# Fitting a nanobody to two loops of a universal stress protein

The site on this target, a nucleotide-binding UspA-family universal stress protein from Dehalogenimonas, posed an awkward chemical problem: much of it was charge or bare backbone. Two glycine-containing target loops, G32–V34 and G76–P78, were flanked by the basic residues R29, K73 and K74 on helices and K35 on a strand. A binder had to cover the few nonpolar surfaces while accommodating the polar groups around them.

Target sequence: MNKFHTILVPVAGRPEDEDALEMACQLARLSGDVKVIVTNIISIDRSLPLDAEVESEIAKSEAILARFENLAKKFGYPIETNLLQARLVAPAIVDEAVEQKADAIVIGSAYKTRFGEFSLGDVVPYILQHAPCRVILNHRPASL

Starting nanobody (VHH): EVQLVESGGGLVQAGGSLRLSCVASGITVKDTFMAWYRQPPGNERDWVATIFGGKIFYADSVKGRFTVSRDNAKNTLYLQMNSLEPEDTATYYCWDGLRYIWGQGTLVTVSS

Backbone model:
């Protein structure tokens, strides 16, 4: 029941994303033979073709993914990295989970507010509502 | 083609020691994520230890008793198991984490 085969970890390079990777690596290591896929989404403005190659954005994404490859070495589990371009980040994450046949999405979040109230932003609620698989949310509270 | 072959399993008395070997072909042990797992009879596979580069990680249940090492000339990963307990009874597997390849396993039985 607790065996995973493919775990998707969407990242934007924030500290809470590193927590999510650590958790995913720990889960995968329990049994081995678990693919951990780290994905960064480049959001492409509507004024450009979806397949536009914006060098600065690609370089930023590649740097984030390279950093996460090094973090995975520190956590002791191998990962695969994936760079995607899309108009909307959250739907792209859900689509990637379907494409990769992920049986879990591990997401990091950090405490934040909108209009004076606690908020998860727009991406996390969308994934929770639409994910094709289990979602594990690793939340960094305000005190961290 | 990548192949991993474990050996060195057998029957040992509690408190005894045993050294397992994993001979690799088609990969260089030094350049990949290598791990030892074990599967106790009737139970799920458990992680034992991982080595990548110069870093070694151990499960809490084996820390201080088990030691991973490698011989690059023989392309072999070792698991030295000391102070063995009946709970260590399992089939031990070598794993290549980059190619997701398992060996066939070697049985270790620790009698009380």
């Amino acid at each position: 029941m607790n065996k995973f085969h493919t775990i998707l970890v969407p990242v934007a390079g924030r500290p809470e994303d590193e927590d999510a990777l650590e958790m995913a690596c720990q889960l995968a290591r329990l049994s081995g033979d678990v693919k951990v896929i780290v994905t960064n989404i480049i959001s492409i403005d509507r004024s450009l073709p979806l397949d536009a190659e914006v060098e600065s954005e690609i370089a930023k994404s590649e740097a984030i993914l390279a950093r996460f490859e090094n973090l995975a070495k520190k956590f002791g589990y191998p990962i695969e990295t994936n760079l995607l371009q899309a108009r909307l980040v959250a739907p792209a994450i859900v689509d990637e989970a379907v494409e990769q046949k992920a049986d879990a999405i591990v997401i990091g979040s950090a405490y934040k507010t909108r209009f004076g109230e606690f908020s998860l932003g727009d991406v996390v609620p969308y994934i929770l509502q639409h994910a094709p698989c289990r979602v594990i949310l690793n939340h960094r509270p305000a005190s961290l | 083609e990548v192949q991993l072959v474990e050996s060195g399993g057998g029957l040992v008395q509690a408190g005894g020691s045993l050294r397992l070997s994993c001979v690799a072909s088609g990969i260089t042990v030094k350049d990949t994520f290598m791990a030892w797992y074990r599967q106790p009879p009737g139970n799920e596979r458990d992680w034992v230890a991982t080595i990548f580069g110069g870093k070694i990680f151990y499960a809490d249940s084996v820390k201080g008793r088990f030691t991973v090492s490698r011989d690059n000339a023989k392309n072999t990963l070792y698991l030295q198991m000391n102070s063995l307990e009946p709970e260590d009874t399992a089939t031990y597997y070598c794993w290549d984490g980059l190619r997701y390849i398992w060996g066939q396993g070697t049985l270790v039985t620790v009698s009380s």

Binding was never measured; all structures and outcomes here came from a predictive model. Residues are numbered sequentially along each chain, without an antibody scheme, and belong to the binder unless marked as the target's.

Initially, F33 in CDR1 lay against target G76, Y77 and P78, while F52 and F57 in CDR2 met target K73 and K74, respectively. In CDR3, W95 spanned both target loops and Y100 rested on target D33 and K35. Framework Y37 hydrogen-bonded to the backbone of target R29 and G32. A script chose the mutations, applying each set to the best design so far, called the baseline.

## 1. T50W and F52S

T50W with F52S was predicted to impair binding severely. In CDR2, T50 had only grazed target R29 and G76, and F52 had leaned on target K73. The variant could not be placed reliably, so crowding by tryptophan and loss of the phenyl ring both remained possible causes.

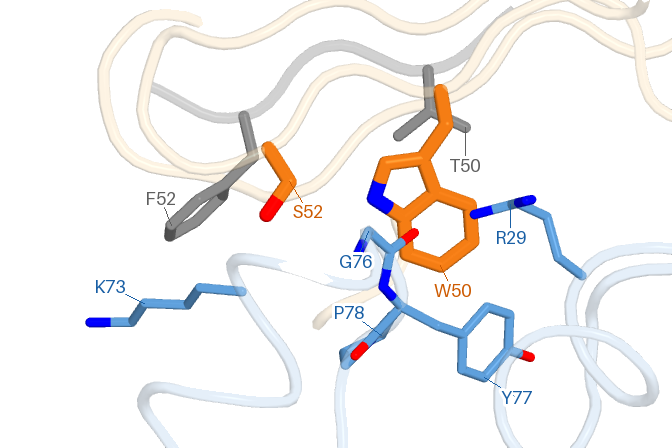
T50W and F52S overlaid on the baseline pose near target R29, K73 and G76, with old side chains gray, new ones orange and target residues blue. Dashes in these pictures mark polar contacts in a single prediction; the text goes by what most predictions agree on, which may be fewer bonds.

## 2. F52D, G97S and Y100R

Against the unchanged baseline, F52D, G97S and Y100R sharply lowered predicted affinity. Charged groups replaced two rings that had covered target K73, D33 and K35, and a side chain was added near target P78. No dependable pose emerged, and the mutations could not be judged separately.

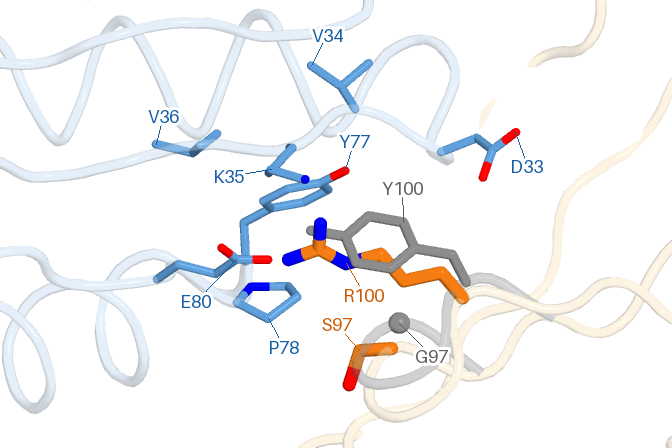
Y100R and G97S overlaid on the baseline pose near target D33, K35 and P78.

## 3. T50S, G54S and F57V

Taken as a set, T50S, G54S and F57V favored binding in the model and became the new baseline. Where threonine had made only glancing contact, S50 settled against target G76 and hydrogen-bonded to its backbone. V57 kept target G76 but gave up K74, and position 54 still had no steady partner.

Elsewhere, framework R45 gained a salt bridge to target D33, Y100 a hydrogen bond to the target V34 backbone, and Y37 packing against target R29, while W95 lost target D33. Smaller CDR2 side chains may have let the whole face seat better.

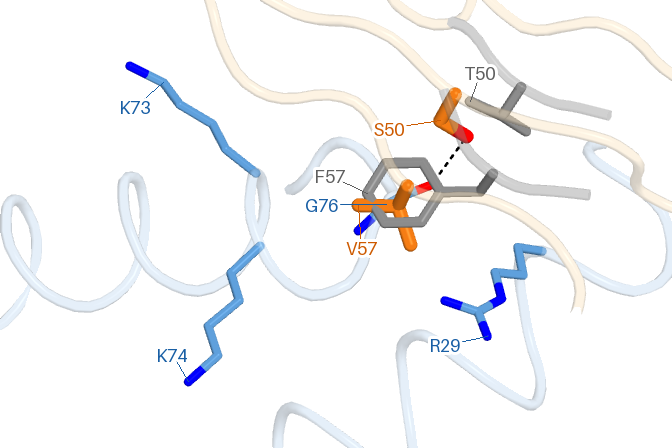
F57V and T50S beside target R29, K74 and G76.

## 4. S50Y, F52M and L98I

S50Y, F52M and L98I were predicted to weaken binding greatly and were dropped. F52 had contacted target K73, and L98 had brushed target P78. The new pose was uncertain, but tyrosine was plausibly too long to reproduce serine's bond to target G76.

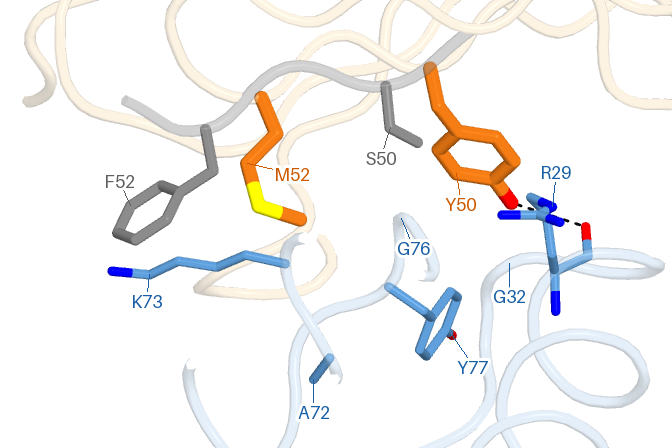
S50Y and F52M near target R29, K73 and G76.

## 5. F33Y, S50M and Y100F

Relative to the baseline, F33Y, S50M and Y100F cut computed affinity steeply. Methionine removed the hydroxyl beside target G76, phenylalanine removed the one beside target V34, and tyrosine added one to the ring facing target G76–P78. With no trustworthy pose, lost hydrogen bonds were only a likely explanation.

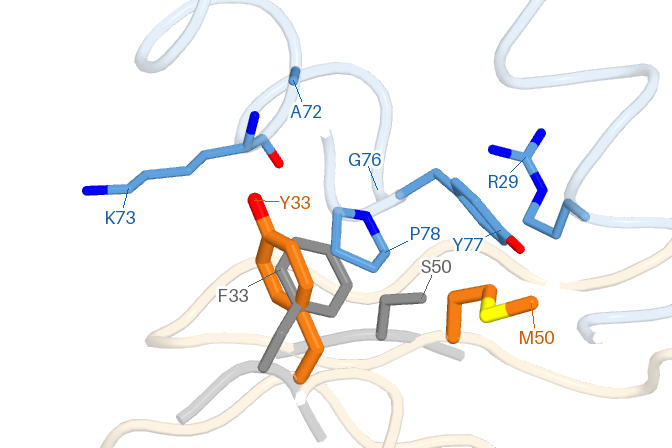
F33Y and S50M near target G76, Y77 and P78.

## 6. F52W and W95Q

As a pair, F52W and W95Q strongly disfavored modelled binding. W52 kept target K73 and added P78. Q95 preserved the hydrogen bond to the target G32 backbone but lost tryptophan's packing on target G32, Y77 and P78. The R45 salt bridge also disappeared, along with other framework contacts. This suggested that a hydrogen bond could not stand in for the broad indole surface.

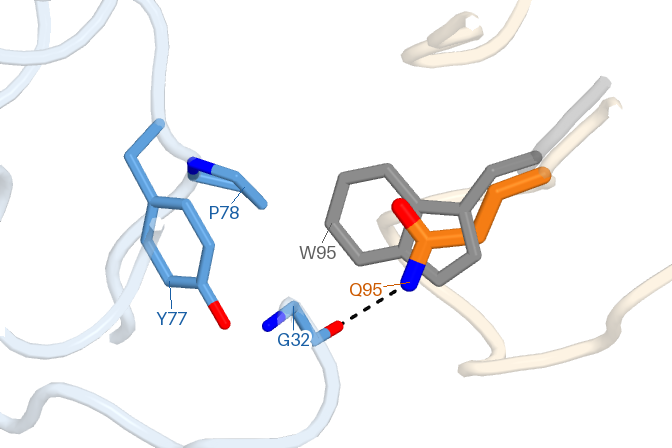
W95Q beside target G32, Y77 and P78.

## 7. K55F and V57I

K55F with V57I had essentially no predicted effect on binding, so the baseline stood. In CDR2, F55 reached target K73 as well as K74, whereas I57 traded valine's steady contact with target G76 for light touches along K74–G76. A small gain and a small loss may have cancelled.

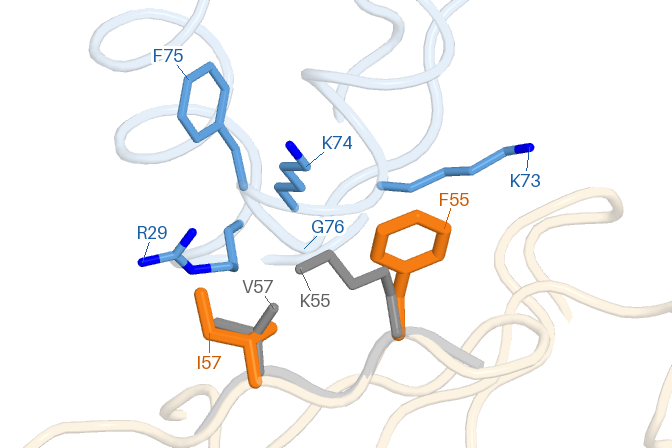
V57I and K55F along target K73–G76.

## 8. F52S and G53D

Compared with the baseline, F52S and G53D raised predicted affinity, and both were carried forward. G53 had lacked a steady partner, but D53 formed a salt bridge with target K73. S52 still touched that lysine, and F33 now did too. The carboxylate suited this basic helix, and the smaller residue at 52 may have made room for the pairing, although neither mutation was tested alone.

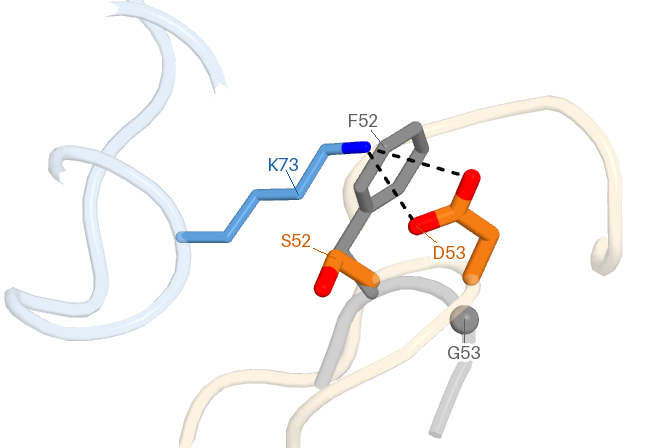
F52S and G53D beside target K73.

## 9. F33V, W95S and G97L

F33V, W95S and G97L were predicted to damage binding badly. F33 and W95 had both covered target Y77 and P78, with G97 at the edge of that proline. No reliable pose remained, probably because valine and serine offered much less surface, though leucine could also have interfered.

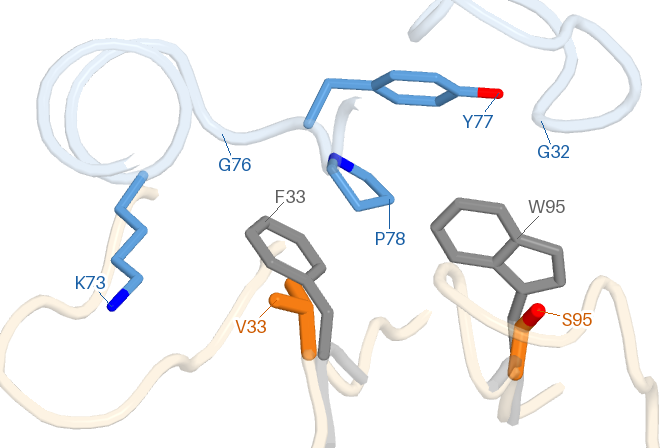
F33V and W95S overlaid on the baseline pose near target G32, Y77 and P78.

## 10. F33I and S52N

F33I and S52N left computed affinity far below the baseline. Both original residues had touched target K73, and F33 had also covered target G76–P78. The model found no convincing placement. Branched isoleucine may have been a poor substitute for a flat ring, but asparagine's share was unknown.

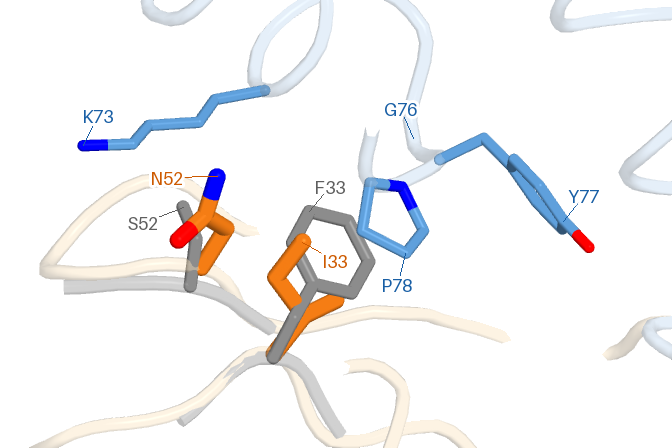
F33I and S52N overlaid on the baseline pose near target K73 and G76–P78.

## 11. K55E, V57Y and Y100W

Together, K55E, V57Y and Y100W weighed heavily against predicted binding. E55 kept target K74, without a salt bridge, and lost K73. Y57 reached target R29 and hydrogen-bonded to the K74 backbone, while W100 spread from target V34 to D33 and K35. Despite these and other new contacts, S50 lost both its bond and its packing at target G76, perhaps displaced by the larger residue at 57.

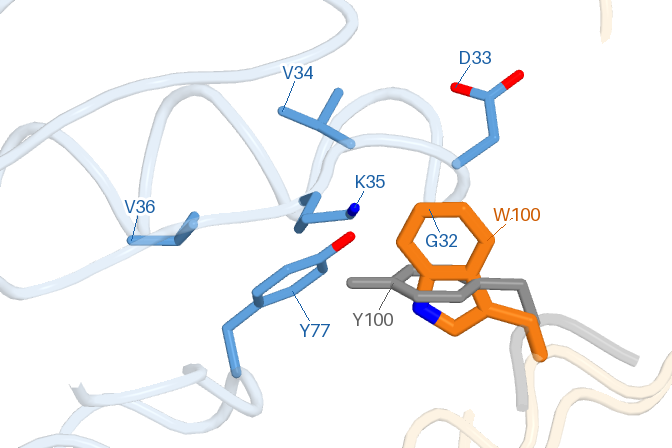
Y100W beside target D33, V34 and K35.

## 12. V57D and Y100F

V57D with Y100F was predicted to impair binding greatly. D57 exchanged valine's packing on target K74 and G76 for a salt bridge with target R29, and F100 touched target D33 as well as V34. S50 again lost target G76, and S52 lost target K73. The new ion pair may have drawn CDR2 out of position.

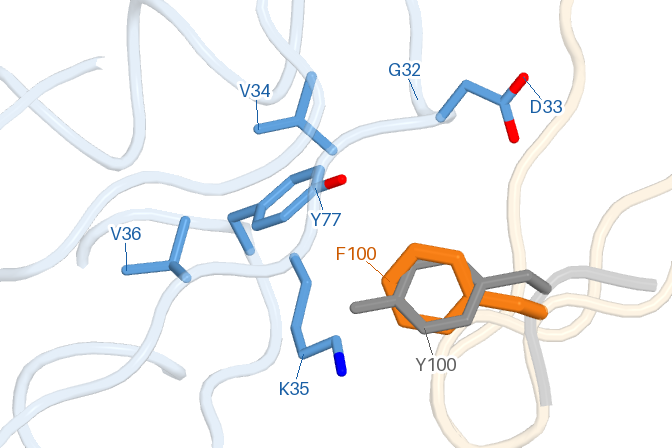
Y100F beside target D33 and V34.

## 13. F33V, S50Y and Y100L

Against the same baseline, F33V, S50Y and Y100L lowered modelled affinity by a wide margin. They replaced the ring over target G76–P78, the serine bonded to target G76 and the ring on target V34. No credible pose was available to show which mattered most.

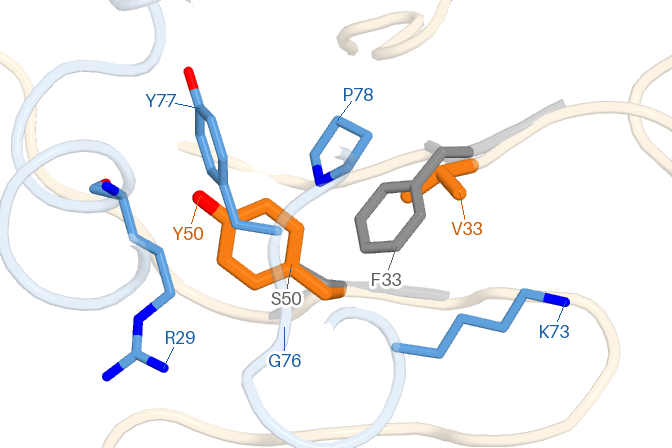
F33V and S50Y overlaid on the baseline pose near target R29 and G76–P78.

## 14. F33N, G97S and Y100F

In combination, F33N, G97S and Y100F were strongly unfavorable for predicted binding. The original residues had lain against target P78 or V34, and their replacements had no settled pose. Putting a small polar amide in place of the F33 ring seemed the likeliest cause, though it was not isolated.

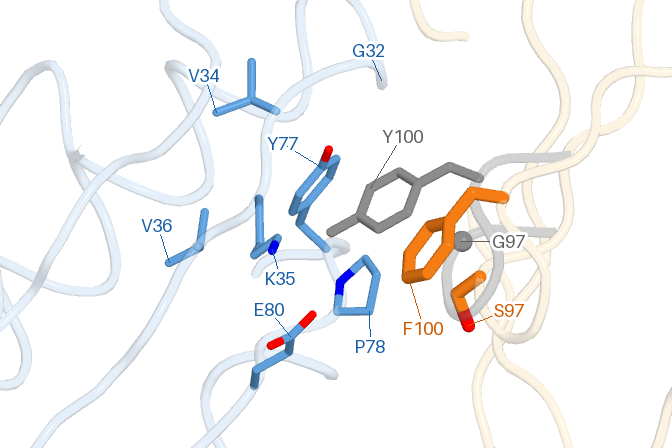
Y100F and G97S overlaid on the baseline pose near target V34, Y77 and P78.

## 15. D53K, V57W and Y100D

D53K, V57W and Y100D appeared to leave modelled binding about unchanged and were not kept. The nanobody, however, adopted a different pose. K53 lost the salt bridge to target K73 and skimmed target S31, W57 moved onto target G32, Y77 and P78, and D100 had no steady contact. The tie therefore said little about these residues in the baseline arrangement.

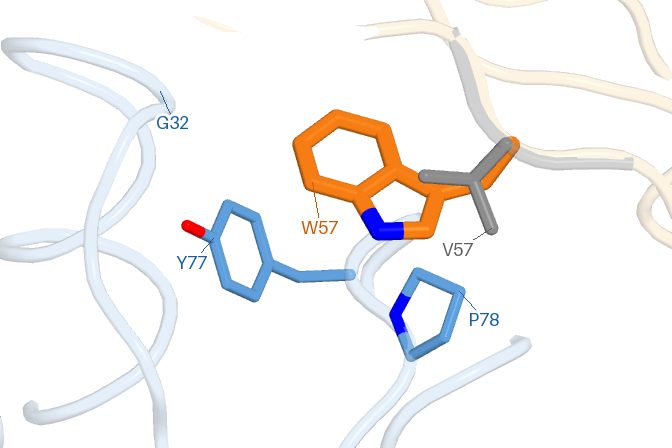
V57W near target G32, Y77 and P78, with the old binder overlaid on the new pose.

## 16. K30E and V57W

Relative to the baseline, K30E and V57W sharply reduced predicted affinity. Position 30 in CDR1 had no steady target contact before or after. W57 added target K73 to valine's contacts, and W95 and W102 gained target D33. However, S50 lost its bond to target G76, R45 its salt bridge, and F33 its contact with target K73. Bulk at 57 probably shifted the interface.

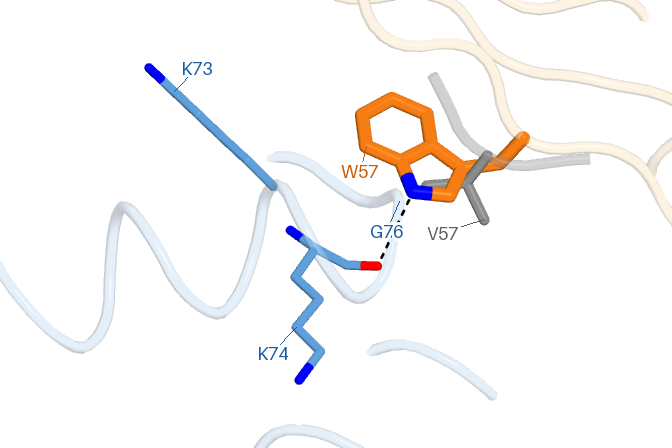
V57W beside target K73, K74 and G76.

## 17. F33L and S54L

Taken together, F33L and S54L strongly disfavored binding in the model. F33 had covered target K73 and G76–P78, whereas S54 had only brushed target K73. The variant could not be positioned with confidence, which hinted that even leucine could not replace the ring, although S54L may have contributed.

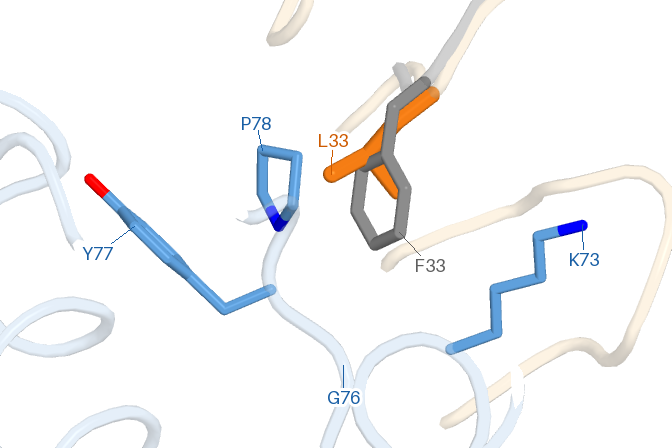
F33L overlaid on the baseline pose near target K73 and G76–P78.

## 18. K55D and Y100F

K55D with Y100F was predicted to improve binding, and both were kept. D55 retained contact with target K73 and K74 and formed a salt bridge with the latter, replacing a like charge with an opposite one. F100 lay along target G32–K35, where tyrosine had packed only against V34. Either mutation could have helped, and the earlier losses involving Y100F may have reflected its companions.

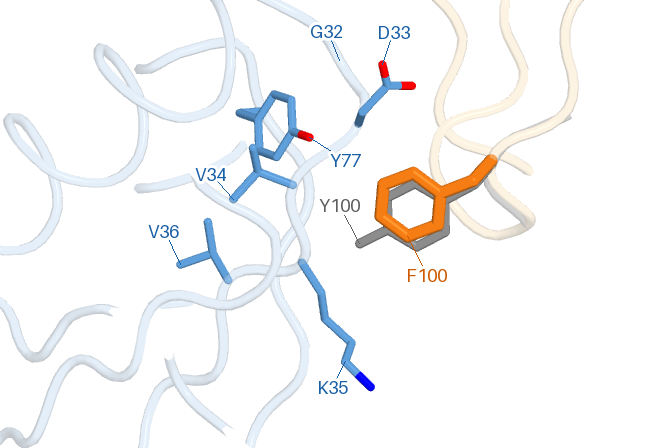
Y100F along target G32–K35.

## The resulting design

Variant 18 was the best overall, with a confidently modelled interface and far better predicted binding than the start. It carried T50S, F52S, G53D, G54S, K55D, F57V and Y100F.

Final sequence: EVQLVESGGGLVQAGGSLRLSCVASGITVKDTFMAWYRQPPGNERDWVASISDSDIVYADSVKGRFTVSRDNAKNTLYLQMNSLEPEDTATYYCWDGLRFIWGQGTLVTVSS

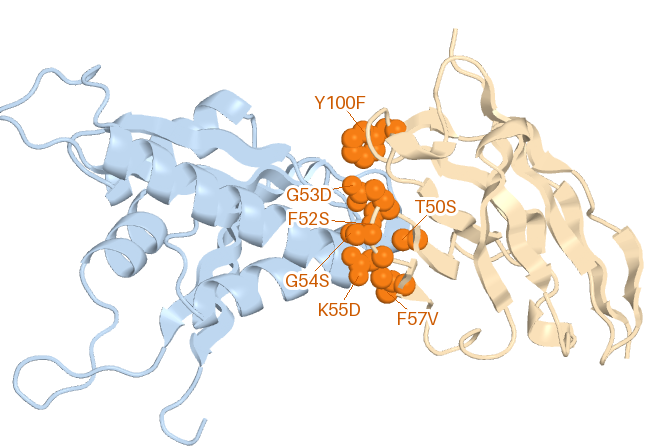
The final complex, with the target pale blue, the binder pale orange and side chains that differ from the start as orange spheres.

## What this target wants from a binder

The predictions favored aromatic cover for the two target loops: F33 over target G76–P78, F100 along target G32–K35, and W95 across both. The unmutated framework supported them, with Y37 bonding to target backbone, W47 against target R29, and R45 and W102 engaging target D33.

In CDR2, they favored compact side chains and well-placed negative charge. S50 bonded to the target G76 backbone, V57 packed alongside, S52 touched target K73, and D53 and D55 paired with target K73 and K74. Acidity alone seemed insufficient, since D52, E55 and D57 all appeared in much poorer variants.

The predictions argued against replacing F33 or W95 and against large residues at 50. Tyrosine or tryptophan at 57 also accompanied large losses, except when the pose changed. Because mutations always came in groups, these assignments remained inferences. The recurring pattern was that new contacts did not rescue predicted binding when they came at the cost of the bond between S50 and target G76.